The target is rubrerythrin from Orenia.

Target sequence: MNIYDFAIDFEQENKDYYEECAKQTRDSNLKRIFNYLAKEERRHEEIVKKLKQEEEVAEIESDILPKAAEVFKEIAKDISVNSEKPVQEDVNLYRKAVEMERSSYNFYQQKAEEVDNPVIQEAFLKLAKEEKRHEIIMDNIVEHLERPLNWIEDAEFNHLDEY

Starting minibinder: SEDEDEALEQFYTLRVDFLAHLIAGLKEHIAYLRPRIEAGESTARENRKFRTALVMLAYAQREHRYYQARLDAVRYRLWLYRNQ

Co-folded model of the target and the binder:
Amino acid sequence: MNIYDFAIDFEQENKDYYEECAKQTRDSNLKRIFNYLAKEERRHEEIVKKLKQEEEVAEIESDILPKAAEVFKEIAKDISVNSEKPVQEDVNLYRKAVEMERSSYNFYQQKAEEVDNPVIQEAFLKLAKEEKRHEIIMDNIVEHLERPLNWIEDAEFNHLDEY
Amino acid sequence: SEDEDEALEQFYTLRVDFLAHLIAGLKEHIAYLRPRIEAGESTARENRKFRTALVMLAYAQREHRYYQARLDAVRYRLWLYRNQ
Repeated sequence: MNIYDFAIDFEQENKDYYEECAKQTRDSNLKRIFNYLAKEERRHEEIVKKLKQEEEVAEIESDILPKAAEVFKEIAKDISVNSEKPVQEDVNLYRKAVEMERSSYNFYQQKAEEVDNPVIQEAFLKLAKEEKRHEIIMDNIVEHLERPLNWIEDAEFNHLDEY
Repeated sequence: SEDEDEALEQFYTLRVDFLAHLIAGLKEHIAYLRPRIEAGESTARENRKFRTALVMLAYAQREHRYYQARLDAVRYRLWLYRNQ
């Protein structure tokens, strides 16, 4: 399997993963983020298909970080949801997404070093940056879900059962 | 590297911005609930939400200070790189 076909398969798997995260979550804000990420992975698949065919590609850089930041504002406003314990299975899925994005980043970084064509090399470095942005978004989601609730649980555990 | 510090800056910026909004919302929620609780006009559910909000506020303020310090440090490293 050549590097383009491998990347196309990888992007399809990443898209499917985010679509499943969107189906599983009850949080409409997280669903929005996952749908944004699935669309980005689809767009990456199309970019790689064009690179394989030696076609010119449009702008690779996205606005995914500003989009995610706007959704994070909405998440921050929902105090009721923020005080609820997360579903641990969902947090585990989101950690796998972080690792998935790290692997995608490493792939593009490594293959950029191996290709001789400077147009392809630049495209792979830009795709690597986009996958790093996806990792950052998912890291922020995992961080948000884990740290505040763990601290709340520790405080509740340290209180004696109050009458 | 500069690329690693740029990614860290992006991560810390999202965390700091989220925490600032969370802190503001928690303060507003606490300010709404406190007089109701003190007047004996709150439900049991509202009393639990108030206690949870106080715990969350203390946590969020601590996390905000931590991530702000990390953001300041990475921004300084990026400034050093760009002014060499």

All structures and binding changes here are computed predictions, not measurements.

## Variant 1

Problem: Binder residues Ala7 and Leu26 touch target Lys132 and Ile79, respectively, while Phe18 rests against target Phe72, Ile75, Ala76 and His144. Keep, cut or indifferent: Ala7→Trp, Phe18→Ile and Leu26→Gln, all in the binder's first helix?

Solution: Cut; predicted binding worsens greatly. Trp7 adds target Lys129 and Ile136, but Ile18 reaches only target Phe72 and Asn140, and Gln26 hardly makes contact. Lost hydrophobic packing probably outweighs the gain.

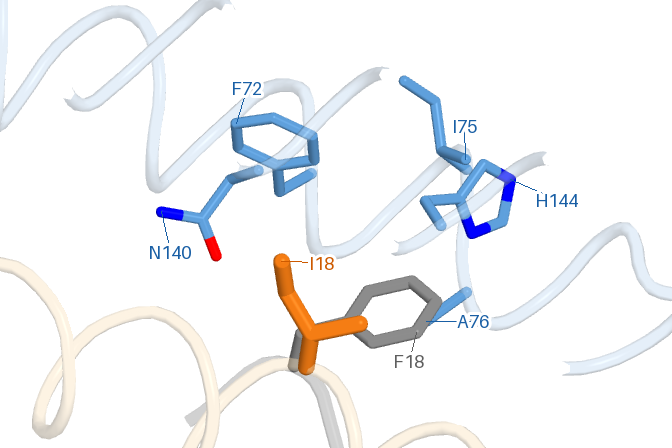
Phe18→Ile, old side chain gray and new orange, with target residues including Phe72, Ile75 and His144 in blue. Throughout, dashed lines are the polar contacts of just the one model drawn; some don't hold up in repeat predictions, and the text doesn't count them.

## Variant 2

Problem: On the binder's second helix, Val55 touches target Ala155, and Tyr59 meets target Arg147, Pro148 and Trp151. Would Val55→Ile with Tyr59→Asn give a better binder?

Solution: Yes, a better predicted binder, which becomes the parent sequence for further edits. Ile55 meets target Asn150, and Asn59 hydrogen-bonds to the backbone of target Leu149. That bond may help, though neither edit is tested alone.

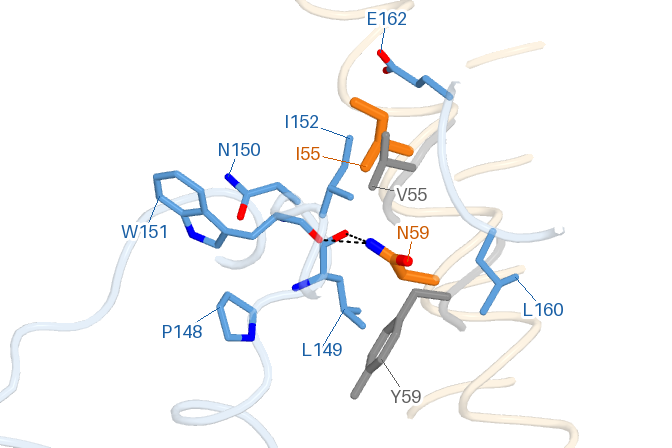
Tyr59→Asn and Val55→Ile beside target Leu149, Asn150 and Trp151.

## Variant 3

Problem: Binder Leu14 sits against target Ala69, Phe72 and Asn140; binder Ala58 has no stable partner. Do Leu14→Ala and Ala58→Leu compromise binding?

Solution: Yes, severely in the prediction, so both are dropped. The binder cannot be placed reliably, leaving its contacts unknown. Shrinking Leu14 plausibly removes a hydrophobic anchor.

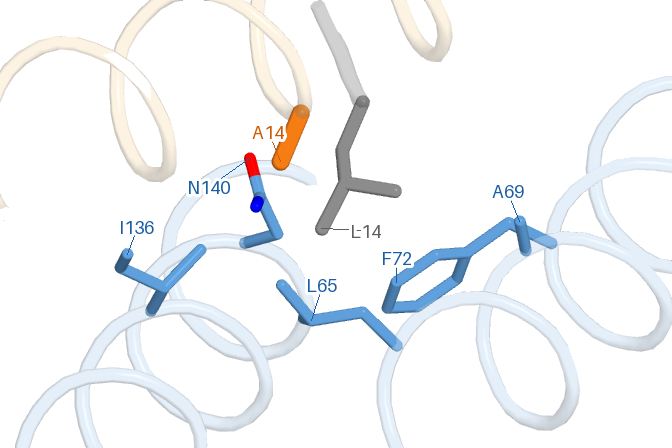
Leu14→Ala with target Ala69, Phe72 and Asn140.

## Variant 4

Problem: Binder Ala7 touches target Lys132, and Glu63 forms a salt bridge with target Arg147. What is your call on Ala7→Ser with Glu63→Asp?

Solution: Indifferent; modelled binding is flat, and the parent sequence stays. Both interactions survive, probably because serine is still small and aspartate still negative.

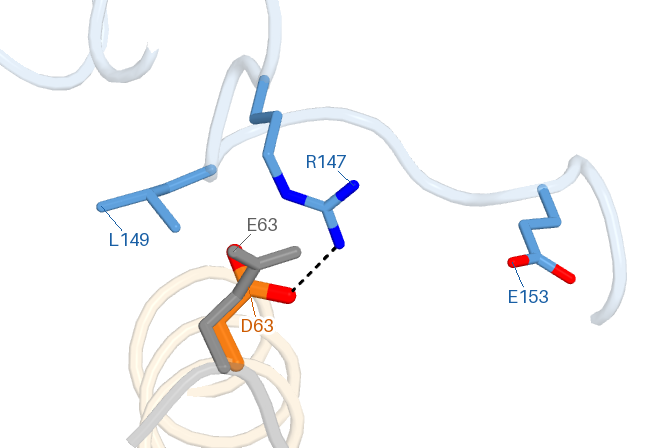
Glu63→Asp near target Arg147.

## Variant 5

Problem: Binder His29 grazes target Ile79, Thr52 grazes target Ser83 and Asn150, and Glu63 pairs with target Arg147. Would ordering His29→Gln, Thr52→Arg and Glu63→Asp get you a better binder?

Solution: Yes, predicted binding improves, and all three carry forward. The binder shifts: Gln29 meets target Val81, Arg52 meets target Glu84, and Leu22 gains target Ile79 and Ser80. Asp63 keeps the salt bridge, as in variant 4, so the other two edits seem likelier contributors.

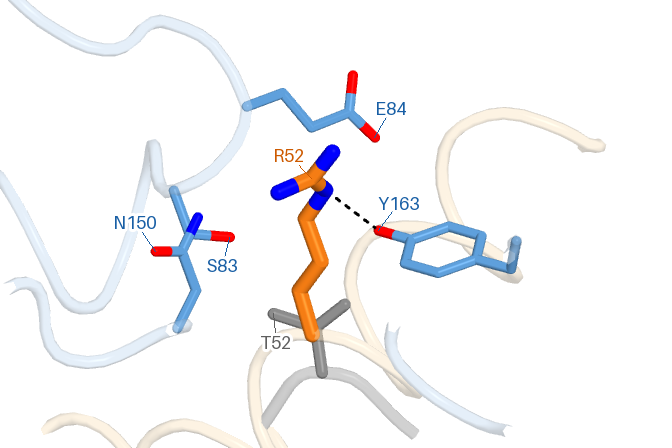
Thr52→Arg with target Ser83, Glu84 and Asn150.

## Variant 6

Problem: Binder Arg15 touches target Glu143 and shares a backbone hydrogen bond with target Asn140; Ile55 contacts target Asn150 and Leu160. Do Arg15→Gln and Ile55→Ser weaken binding?

Solution: No, the prediction matches the parent sequence, which stays. Gln15 hydrogen-bonds to target Asn140 and Arg147, perhaps offsetting the packing lost by Ser55, which only brushes target Trp151.

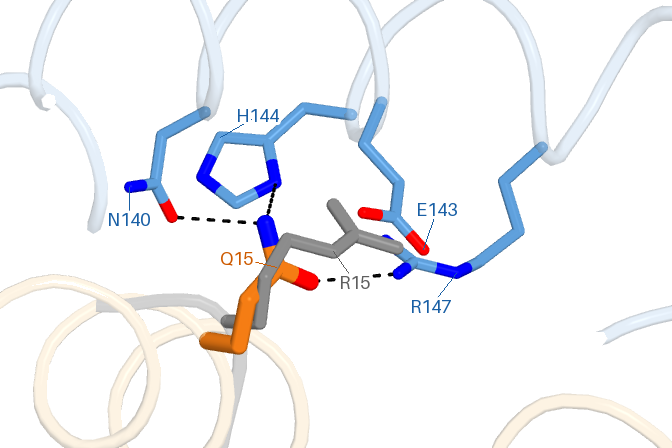
Arg15→Gln among target Asn140, Glu143 and Arg147.

## Variant 7

Problem: Binder Leu14 contacts target Ala69 and Asn140, while Leu19 and Arg48 skim target Leu149 and Glu84, respectively. Keep, cut or indifferent: Leu14→Phe, Leu19→Gly and Arg48→Gln?

Solution: Indifferent; computed binding is level, so none is adopted. Phe14 adds target Leu65, Phe72, Ile136 and Ile137, but binder Phe18 loses target Phe72, and Gly19 and Gln48 lack lasting contacts. Gains and losses may cancel.

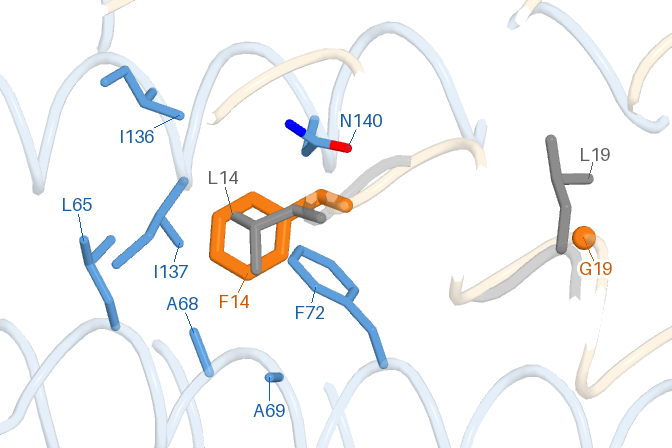
Leu14→Phe and Leu19→Gly with target Leu65, Phe72 and Ile136.

## Variant 8

Problem: Binder Phe18 nestles among target Phe72, Ile75, Ala76, Ile79 and His144. Binder Leu19 skims target Leu149, and Arg52 touches target Glu84. Would Phe18→Asn, Leu19→Phe and Arg52→Lys make a better binder?

Solution: No, a far worse one by prediction, and it is discarded. In a shifted pose, Asn18 hydrogen-bonds to the backbone of target Ala69 and touches target Lys73, Phe19 takes target Ala76, and Lys52 meets target Ile79. Small, polar asparagine probably cannot replace the ring in this hydrophobic patch.

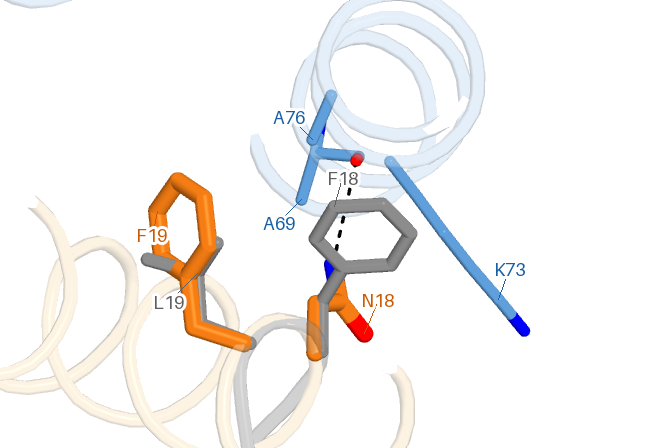
Phe18→Asn and Leu19→Phe near target Ala69, Lys73 and Ala76, with the old binder laid onto the new pose.

## Variant 9

Problem: Binder Leu14 touches target Ala69 and Asn140, and Leu22 lies against target Ala76, Ile79 and Ser80. Do Leu14→Glu and Leu22→Glu compromise binding?

Solution: Yes, expected binding falls sharply, and the parent sequence stands. No trustworthy pose emerges, but burying two negative charges against largely nonpolar surface is a likely cost.

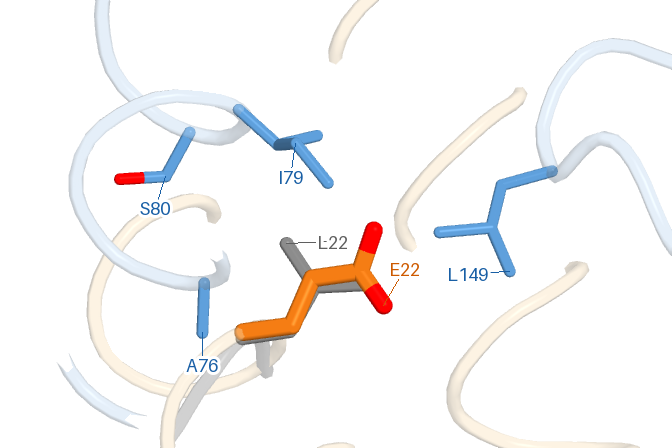
Leu22→Glu near target Ala76, Ile79 and Ser80, with the variant laid onto the earlier design's pose.

## Variant 10

Problem: Binder Phe11 rests on target Asp139, Asn140 and Glu143, and Leu26 on target Ser80. What is your call on Phe11→Leu with Leu26→Arg?

Solution: Cut; modelled binding is much worse. Leu11 touches only target Ile136. Arg26 hydrogen-bonds to target Ser80, which binder Leu22 loses. Withdrawing from the acidic patch or disturbing Leu22 could be responsible.

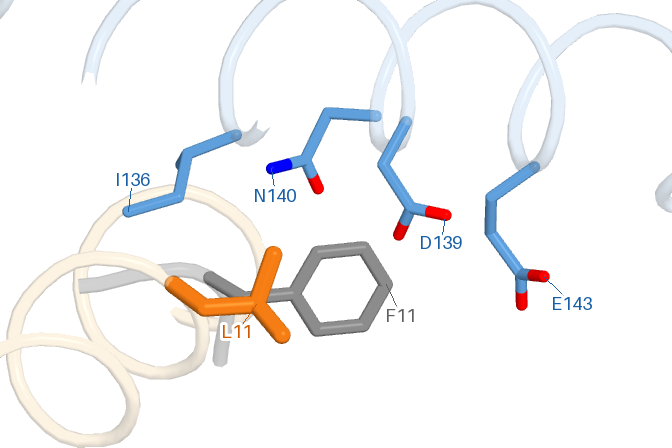
Phe11→Leu with target Ile136, Asp139, Asn140 and Glu143.

## Variant 11

Problem: Binder Gln10 contacts target Leu65 and Ile136; Leu22 covers target Ala76, Ile79 and Ser80. Would Gln10→Tyr with Leu22→Tyr improve on the parent sequence?

Solution: No, predicted binding is far weaker, so neither stays. Tyr10 retains only target Leu65, Tyr22 only target Ile79, and binder Arg45 loses its salt bridge to target Glu84. The rings may be too bulky here.

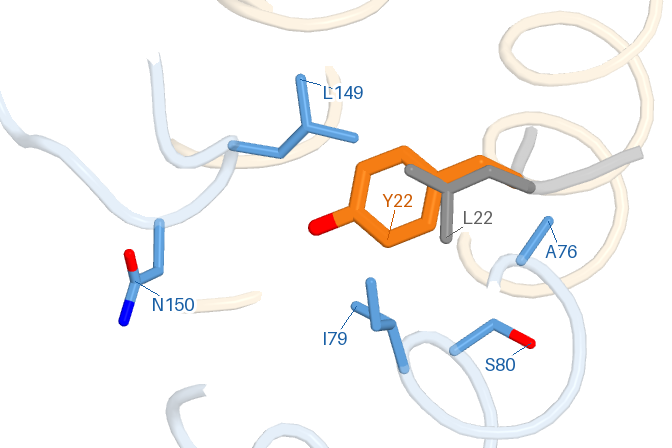
Leu22→Tyr beside target Ala76, Ile79 and Ser80.

## Variant 12

Problem: Binder Ile55 touches target Asn150 and Leu160; Met56 touches target Ile79, Ser83, Leu149 and Asn150. Do Ile55→Val and Met56→Gln harm binding?

Solution: No, computed binding is comparable, and the parent sequence remains. Val55 finds target Ile152, while Gln56 retains target Leu149 and Asn150, suggesting an adaptable stretch of the second helix.

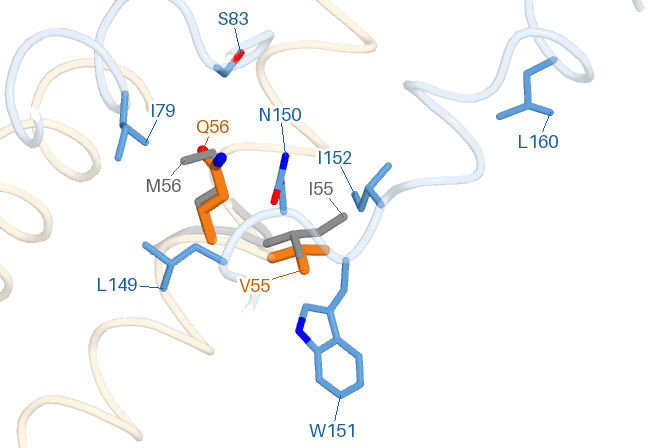
Met56→Gln and Ile55→Val with target Leu149, Asn150 and Ile152.

## Variant 13

Problem: Binder Leu22 covers target Ala76, Ile79 and Ser80, Arg48 grazes target Glu84, and Asp63 pairs with target Arg147. Keep, cut or indifferent: Leu22→Ser, Arg48→Glu and Asp63→Phe?

Solution: Indifferent; predicted binding holds steady, and none carries forward. Ser22 and Glu48 make only glancing contact. Phe63 trades the salt bridge for packing against target Leu149, Phe157 and Leu160, possibly compensating for the lost leucine.

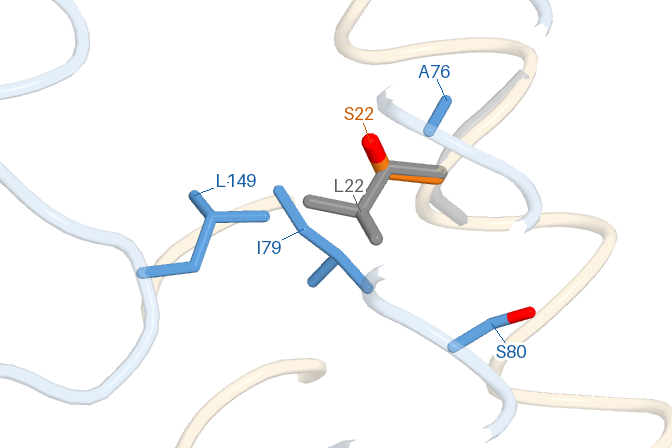
Leu22→Ser with target Ala76, Ile79, Ser80 and Leu149.

## Variant 14

Problem: Binder Phe11 lies on target Asp139, Asn140 and Glu143; binder Ala58 has no consistent contact. Would ordering Phe11→Lys with Ala58→Pro give a better binder?

Solution: Yes, a better modelled binder, and the new parent sequence. Lys11 touches target Ile136, and both it and binder Arg15 form salt bridges with target Asp139. Pro58 remains unengaged, so matching charges is the likelier explanation, although proline could also bend the helix.

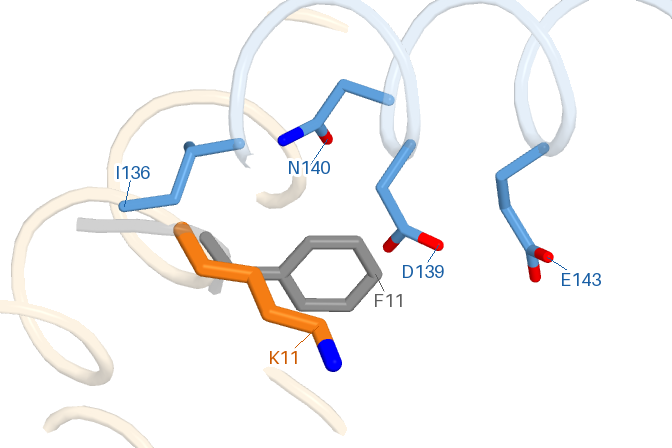
Phe11→Lys beside target Ile136, Asp139 and Glu143.

## Variant 15

Problem: Binder Gln29 touches target Val81, and Arg45 pairs with target Glu84 near the target's positive Lys85. Do Gln29→Phe and Arg45→Val compromise binding?

Solution: No, the prediction matches the parent sequence, which is retained. Phe29 still touches target Val81. Val45 disengages, but binder Arg48 takes over the salt bridge, which may cover the loss.

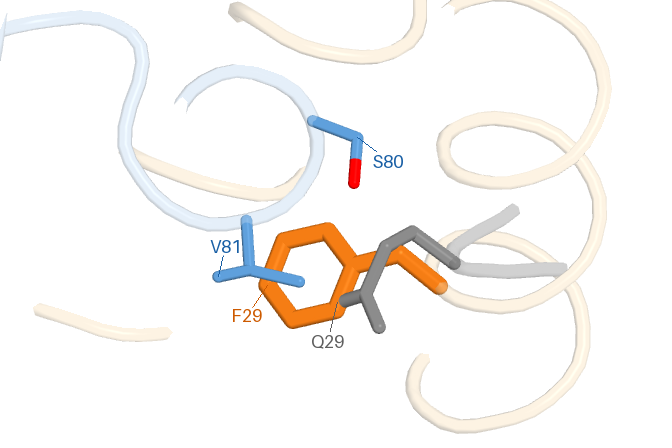
Gln29→Phe near target Ser80 and Val81.

## What this target wants

Variant 14 is the best design, with predicted binding far better than the start. It carries Phe11→Lys, His29→Gln, Thr52→Arg, Val55→Ile, Ala58→Pro, Tyr59→Asn and Glu63→Asp.

Final sequence: SEDEDEALEQKYTLRVDFLAHLIAGLKEQIAYLRPRIEAGESTARENRKFRRALIMLPNAQRDHRYYQARLDAVRYRLWLYRNQ

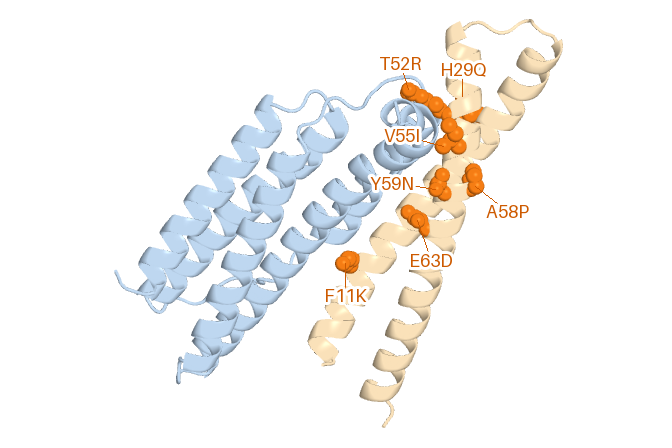
The final complex, target pale blue and binder pale orange, with side chains that differ from the start as orange spheres.

Because edits come in groups, individual roles are inferred. The predictions favor a hydrophobic first-helix face against target Ala69, Phe72, Ala76 and Ile79: leucine or phenylalanine at binder position 14, phenylalanine at 18, and leucine at 22, with Leu26 alongside on target Ser80. They also favor positive side chains facing acids, with binder Lys11 at target Asp139 and Arg52 near target Glu84 and Glu156.

Binder positions 55, 56, 59 and 63 gather around target Trp151 and Ile152. Asparagine is favored at 59, while the others accept polar or nonpolar residues.

The predictions disfavor variants with alanine or glutamate at binder position 14, no ring at 18, glutamate or tyrosine at 22, or long polar residues at 26. Serine at 22 is tolerated, at least alongside new packing elsewhere.